# Designing a nanobody against a DUF4142 protein

A leucine on a helix, flanked by charged and polar residues, lies at the heart of this site on a DUF4142 domain-containing protein from Xanthomonadaceae. Nothing here is measured: the structures and all effects on binding are model predictions.

Target: MIGKVFKLALLAGAGVAAWKAATRHAPGSFYEQALRSGAAEVEASKSAQLRGASAELRRFAQEMEHDHNELNQQLSEASGLEVPQPDARQLAMLRQLDANQGAEYDRAWLRHMARSHAKAIRLYQQTVDHAGPGAQVASKALPKLREHARRVEELQRTPREVRSTEPQATI

Starting nanobody: QVQLVESGGGLVQPGGSLRLSCAASRSISSLNLIGWYRQAPGKERESVASHRFGGPPNYADSVKGRFTISRDNAKNTVYLQMNSLKPEDTAVYYCTTYSYGEPGISWGQGTQVTVSS

Predicted starting complex, target first:
């Protein structure tokens, strides 16, 4: 009896309000995941502004930091959560990235950004598709995240003939 | 925010050495990445050396083997030892840093290094 009443109350309007409050503060909520990811992107972008080998990558990293700071502000305002410090796993990833040098740093940074934006786009899109908490913020952010991903892909492209200085030896 | 003041620049002959210092206004043990940049006349600012606490230092290819970044946490000071200096090393050198979670990057005012033949 009590269990069935609780399940019905959860499906009713009162249950929806309690569910929203729980998901807003629960570990792994959209807002918590998005803010943690965005904080790491800001830190990786500060690193690339200092360590990026190409001027174009360093300018893009400045743009990336700015855009993710704005997104983090929007997520924080909508959720009431603060932008978190990177956790130990994210700090380890940042140290791994920074261990690279020169052109290898640029490739590693772009690879990280490609993976992280693909993951973020999936999270944001799933939140929109399921109309979960944060769907409106996610919907508004997706175009910028997709533009970042396209820009990363463009910067990853290097003409093979330019990279190779030797003529083809085959017939 | 962290204030950074560079010193130790000057005029030196090719093949000479200089040691740059960067005094920080607060404990550098709380700083996660330290770096040195340079800007030659008419060129974009470029990274020279950087060091994340707990990891290996990183250097631009043009200075690798000649320059060494270090820090002295007790003195709140970051160093750049520059050996085998070349005329192309002539630039204003900037100390830079950031901490996780803080906005932006802190920059010093710069110190001039001139390598003349």
């Amino acid at each position: 009896m009590i269990g069935k009443v609780f399940k019905l109350a959860l499906l009713a309007g009162a249950g929806v309000a309690a569910w929203k409050a729980a998901t807003r503060h629960a570990p792994g909520s959209f807002y918590e995941q998005a803010l943690r990811s965005g904080a790491a992107e800001v830190e990786a972008s500060k690193s690339a502004q200092l360590r990026g080998a190409s001027a174009e990558l360093r300018r893009f990293a400045q743009e990336m930091e700015h855009d993710h700071n704005e997104l983090n502000q929007q997520l924080s305002e909508a959720s009431g959560l603060e932008v978190p410090q990177p956790d130990a796993r994210q700090l380890a990833m940042l140290r791994q990235l920074d261990a690279n040098q020169g052109a290898e740093y640029d490739r590693a940074w772009l690879r990280h950004m490609a993976r992280s934006h693909a993951k973020a786009i999936r999270l944001y899109q799933q939140t929109v598709d399921h109309a979960g908490p944060g769907a409106q913020v996610a919907s508004k952010a997706l175009p910028k995240l997709r533009e970042h991903a396209r820009r990363v892909e463009e910067l990853q492209r290097t003409p093979r003939e330019v990279r190779s200085t030797e003529p083809q030896a085959t017939i | 925010q962290v204030q950074l003041v560079e010193s130790g620049g000057g005029l030196v002959q090719p093949g000479g050495s200089l040691r740059l210092s960067c005094a920080a206004s607060r404990s550098i043990s709380s700083l996660n990445l330290i770096g040195w940049y340079r800007q030659a006349p008419g060129k974009e600012r470029e990274s020279v050396a950087s060091h994340r606490f707990g990891g290996p230092p990183n250097y631009a290819d043009s200075v690798k083997g000649r320059f060494t970044i270090s820090r002295d946490n007790a003195k709140n000071t970051v160093y750049l030892q520059m050996n085998s200096l070349k005329p192309e090393d002539t630039a204003v050198y900037y100390c830079t840093t950031y901490s996780y979670g803080e906005p932006g990057i802190s920059w010093g005012q710069g110190t001039q290094v001139t390598v003349s033949s």

Numbering runs sequentially along each chain. That leucine is target L50, and the nanobody surrounds it with CDR1, CDR3 and framework residues. Each step alters the binder's parent sequence, the best design so far.

## Step 1: P56S and P57T

What happens when both CDR2 prolines become polar residues?

Result: Computed binding goes up, and both swaps stay. Neither proline holds a steady contact. Binder S56 hydrogen-bonds to the backbone of target D98, while T57 makes no lasting contact. Either swap could be responsible.

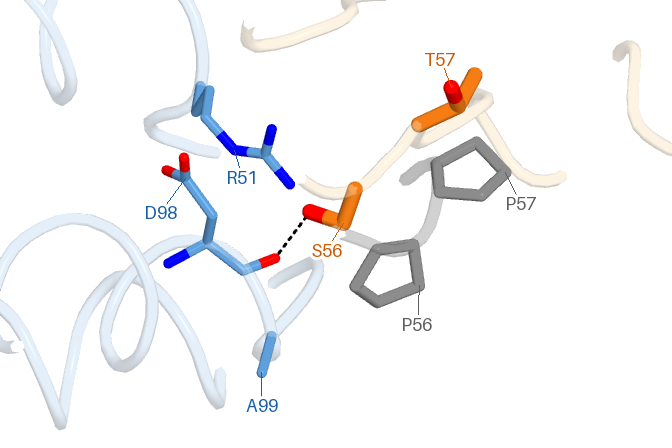
P56S and P57T near target R51, D98 and A99, with old side chains gray, new ones orange and target residues blue. These views use one predicted model apiece and draw its polar contacts as dashes; the text counts only contacts that most of the models share.

## Step 2: Y98L

How does leucine compare with tyrosine here in CDR3?

Result: Predicted affinity rises, so binder L98 is kept. Both side chains rest against target K46 and L50, leaving the gain unexplained by contacts. Leucine may fit their nonpolar carbons more comfortably.

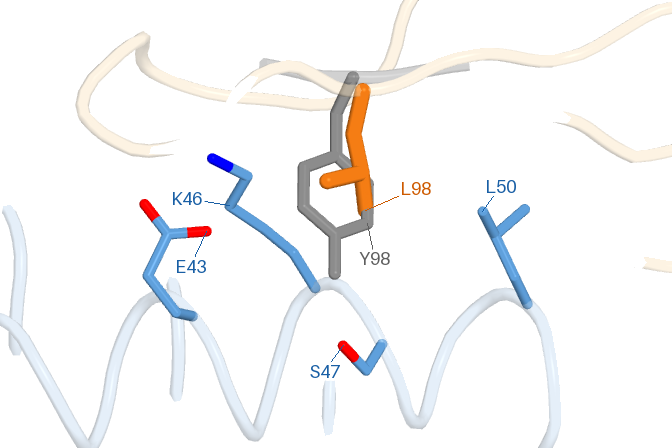
Y98L beside target E43, K46, S47 and L50.

## Step 3: R52A

What follows from trimming a CDR2 arginine to alanine?

Result: Predicted binding is much stronger, and the swap carries forward. Binder R52 forms a salt bridge with target D98, hydrogen-bonds to target S47 and touches L94. Alanine keeps only a contact with D98. The nanobody shifts, giving up some contacts while binder S56 gains a hydrogen bond to target R51. The long arginine may have obstructed a better fit.

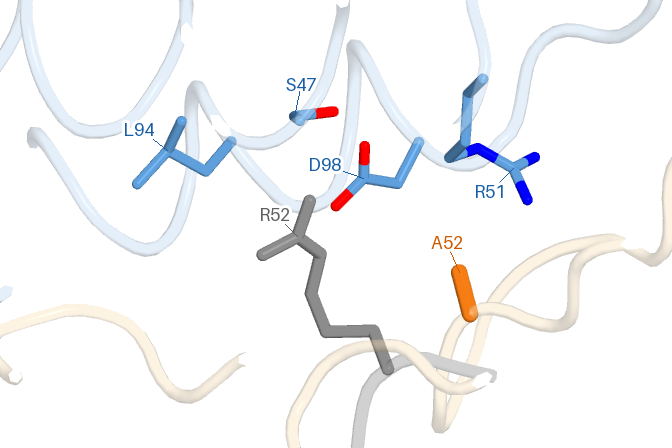
R52A among target S47, R51, L94 and D98.

## Step 4: T96V and G101F

How do two more hydrophobic CDR3 residues fare?

Result: Computed binding drops sharply, and the parent stays. Valine touches target L50 as threonine does. Binder G101 makes backbone hydrogen bonds to target E43 and Q85; phenylalanine reaches L91 but loses the E43 bond. That loss is a plausible cause, though neither swap is isolated.

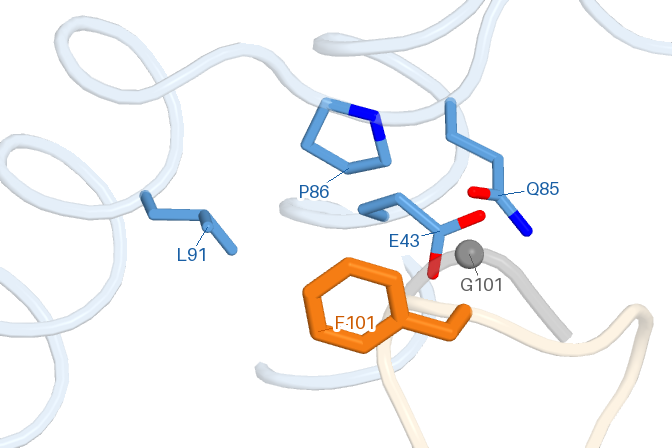
G101F with target E43, Q85, P86 and L91.

## Step 5: T96L and G101N

What about leucine and asparagine at the same positions?

Result: This variant is expected to be a much weaker binder and is dropped. Leucine still meets target L50, but binder L98 and I105 lose it. Asparagine forfeits both of glycine's backbone bonds, only grazing target Q85 and L91. Crowding at either position could be responsible.

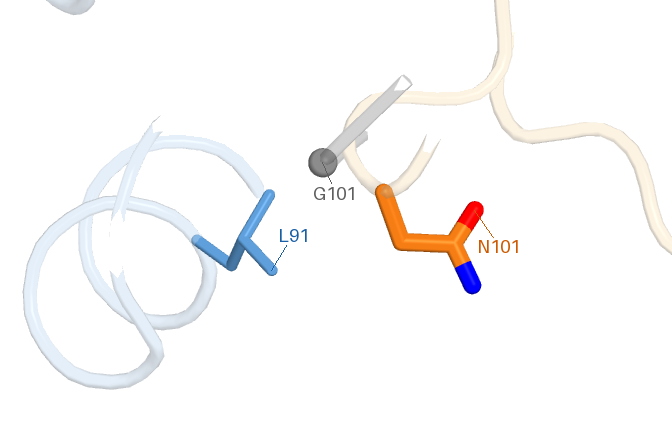
G101N near target L91, with the old binder overlaid on the new pose.

## Step 6: L98Y and Y100F

What if CDR3 regains one tyrosine and another loses its hydroxyl?

Result: The pair is predicted to be highly damaging and is discarded. Binder Y98 adds a contact with target S47, while F100 loses that contact and tyrosine's hydrogen bond to target D98. The pose also moves. Both swaps may contribute, since step 2 already favors leucine at 98.

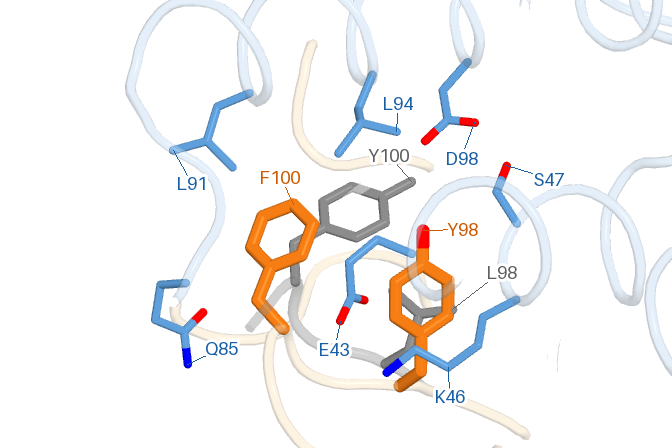
Y100F and L98Y with target E43, K46, S47, L94 and D98.

## Step 7: N32D

Does a negative charge in CDR1 matter?

Result: Predicted affinity hardly moves, so the parent stands. Neither residue steadily touches the target, which probably leaves the charge without a partner.

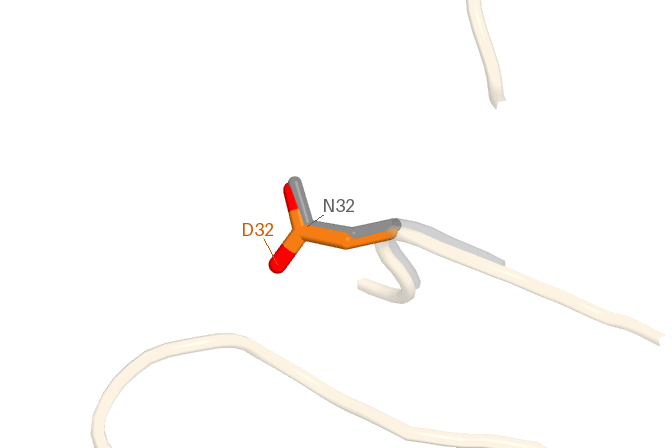
N32D, with no target residue close enough to draw.

## Step 8: G55A and G101W

What do side chains do at these CDR2 and CDR3 glycines?

Result: Predicted affinity falls steeply, and both swaps are dropped. Alanine turns a glancing contact with target D98 into a closer one. Tryptophan lies against target Q85 and P86 but loses glycine's backbone bonds, and binder Y100 slips off target S47 and L91. Bulk at 101 may distort the loop, though G55A could contribute.

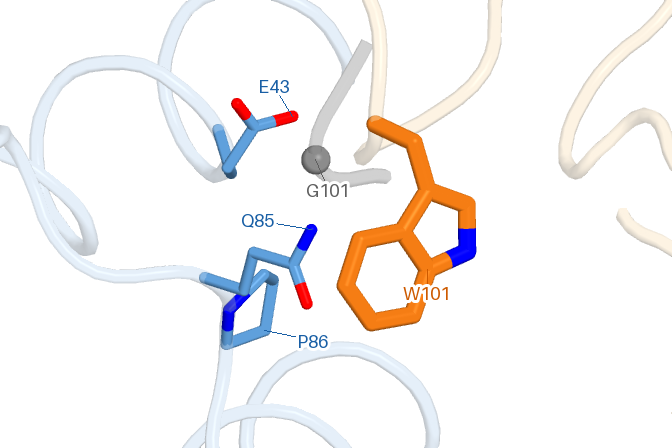
G101W beside target E43, Q85 and P86.

## Step 9: P103D and G104L

How does CDR3 respond to exchanging its proline and the next glycine?

Result: Predicted binding is far weaker, so the parent remains. Old and new residues only brush the target around K46 and E65, but binder S99 loses its backbone hydrogen bond to K46. Proline and glycine may shape the loop for that bond.

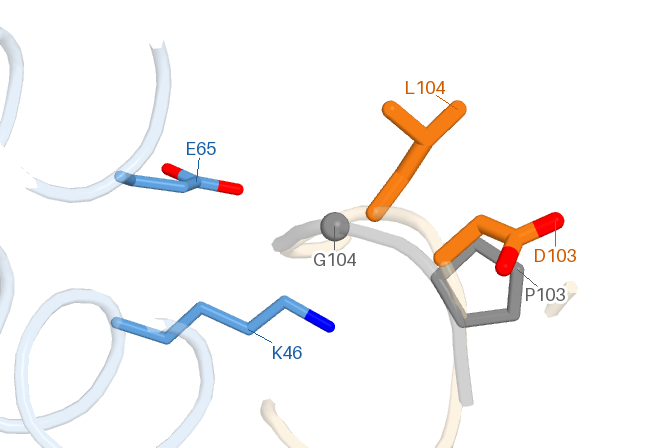
G104L and P103D near target K46 and E65.

## Step 10: N58S

What does a shorter polar residue do in CDR2?

Result: The swap is predicted to be tolerated, without a gain, and is not kept. Asparagine leans on target Q101, whereas serine just skims R51, Q101 and G102. That contact seems to contribute little.

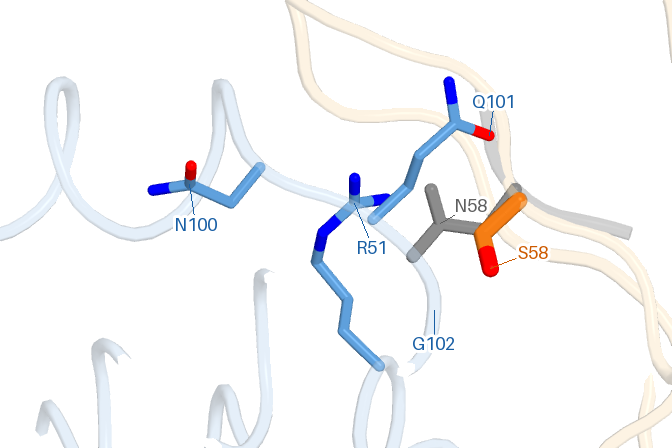
N58S near target R51, N100, Q101 and G102.

## Step 11: Y100F

What happens when this CDR3 tyrosine loses its hydroxyl and nothing else changes?

Result: Computed binding goes down sharply, so binder Y100 stays. Phenylalanine still touches target E43, L91 and L94, but loses the S47 contact and the hydrogen bond to D98. The hydroxyl probably anchors the ring to that carboxylate.

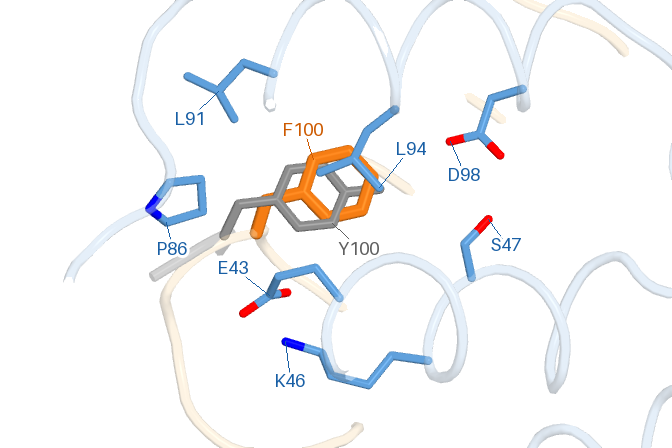
Y100F among target E43, S47, L91, L94 and D98.

## Step 12: L33V and S99I

What do branched hydrophobic residues do at these CDR1 and CDR3 positions?

Result: The pair is predicted to be advantageous and joins the parent. Valine keeps leucine's contacts with target L50 and R51 but lets go of S47. Isoleucine preserves serine's backbone bond to target K46, and binder N58 gains a hydrogen bond to the target G102 backbone. The contacts do not reveal which swap helps.

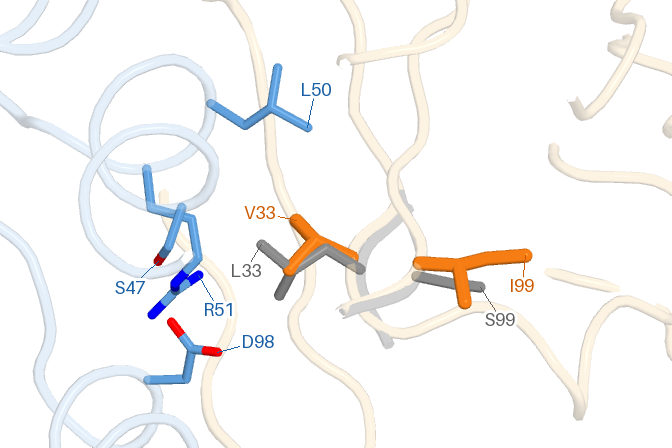
L33V and S99I with target S47, L50, R51 and D98.

## Step 13: S56P

What if proline returns to this CDR2 position?

Result: Computed binding is about level, and serine is retained. Proline keeps the backbone bond to target R51 and contacts with A99 and Q101, but loses serine's other hydrogen bonds to R51, D98 and N100. These appear dispensable here, which cautions against crediting step 1 to serine alone.

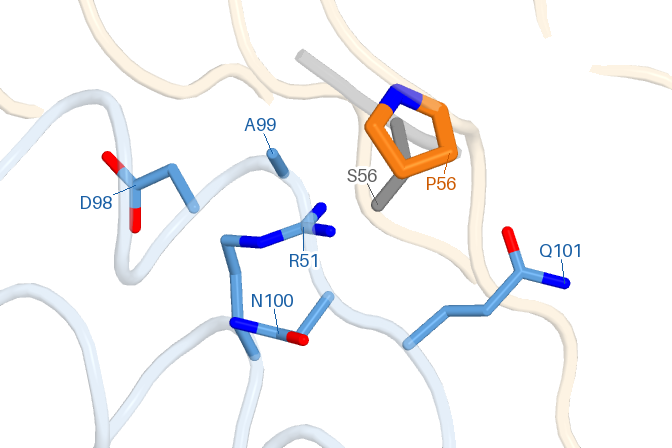
S56P beside target R51, D98, A99, N100 and Q101.

## Step 14: A52Y and Y100F

What happens with a tyrosine added to CDR2 and a hydroxyl removed from CDR3?

Result: Predicted affinity falls far below the parent's, and neither swap stays. Binder Y52 touches target D98 but loses alanine's contact with R51, and the pose shifts. Binder F100 again lacks the bond to D98. Since Y100F alone carries a large predicted cost, the effect of A52Y is unclear.

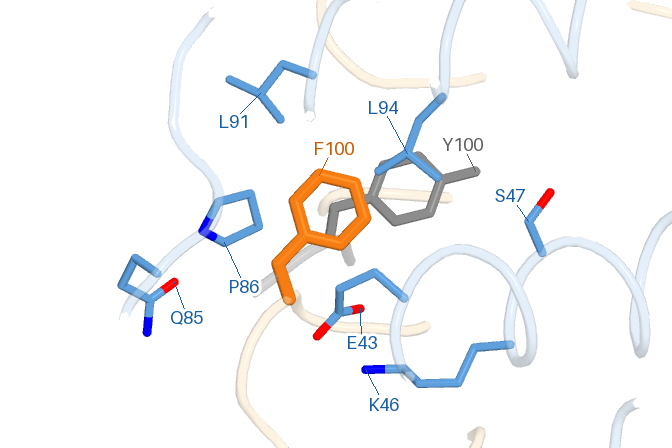
Y100F with target E43, P86, L91 and L94.

## Step 15: I99V and Y100S

How do two smaller CDR3 side chains fare?

Result: The variant is expected to be a far weaker binder and is set aside. It has no reliable modelled pose, so its contacts cannot be read. Serine lacks the ring that binder Y100 lays against target L94 and is probably too short to reach D98, though I99V may also matter.

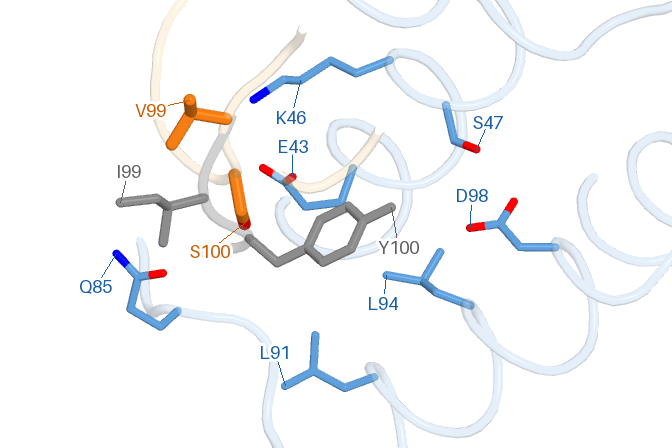
Y100S and I99V with target E43, K46, L94 and D98.

## Step 16: G54A and G104N

What follows when these CDR2 and CDR3 glycines gain side chains?

Result: Predicted binding is much weaker, leaving the parent unchanged. Alanine makes a new contact with target R95, and asparagine, like glycine, only grazes K46. Despite gains elsewhere, binder L98 leaves target L50 and I99 loses its backbone bond to K46. This echoes step 9 and suggests that glycine at 104 shapes the loop, without isolating it.

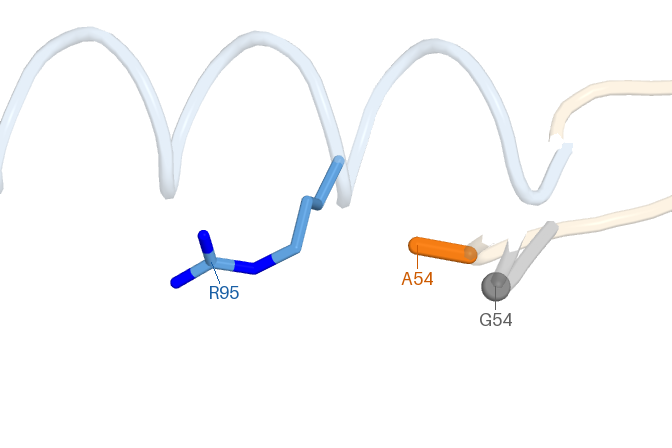
G54A near target R95.

## Step 17: T97S

Does this CDR3 threonine's methyl group matter?

Result: Predicted affinity is essentially unchanged, and threonine stays. Both residues make only marginal contact with target L50, so the methyl probably adds little.

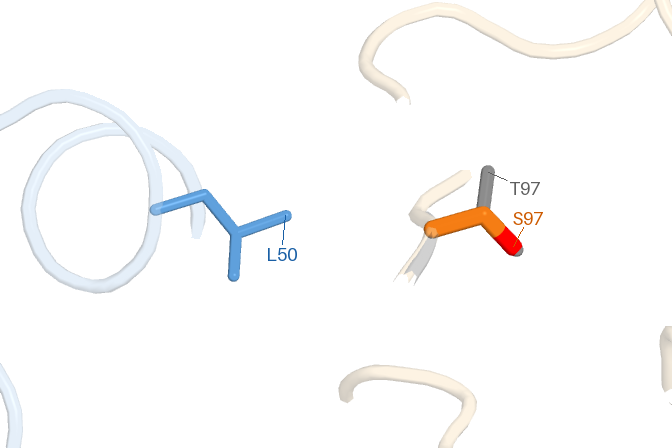
T97S near target L50.

## What this target wants

The best design carries L33V, R52A, P56S, P57T, Y98L and S99I. Its modelled interface is confident, and its predicted binding is far stronger than the starting nanobody's.

Final nanobody: QVQLVESGGGLVQPGGSLRLSCAASRSISSLNVIGWYRQAPGKERESVASHAFGGSTNYADSVKGRFTISRDNAKNTVYLQMNSLKPEDTAVYYCTTLIYGEPGISWGQGTQVTVSS

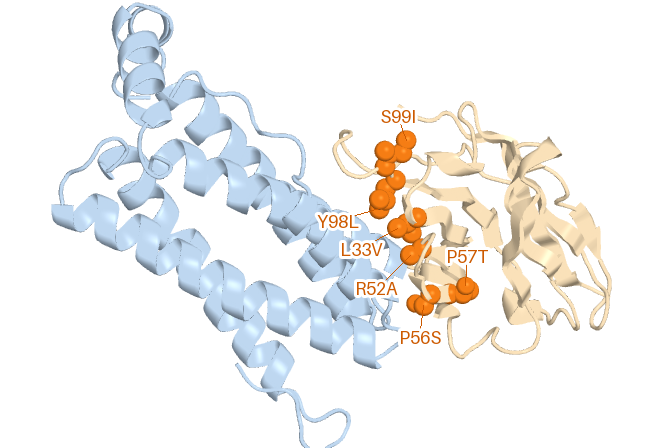
The final complex, with the target pale blue, the binder pale orange and changed side chains as orange spheres.

The predictions favor largely nonpolar cover for target L50, supplied by binder V33, Y37, T96, L98 and I105, with leucine preferred to tyrosine at 98. They favor tyrosine at binder 100, its ring against target E43 and L94 and its hydroxyl bonded to D98. At binder 52, small alanine beats arginine despite the lost salt bridge.

The backbone of binder 99, 101 and 102 bonds to target K46, E43 and Q85, while CDR2 bonds to target R51 and framework E44 pairs with target R59. Binder 32, 56, 58 and 97 tolerate the single swaps tried in the final rounds of their parents' development, showing little predicted preference.

The predictions argue against removing the hydroxyl of binder Y100. They also favor keeping binder G101, P103 and G104, with less certainty because each is changed only in pairs. Avoid trading CDR3's backbone hydrogen bonds for extra side-chain bulk.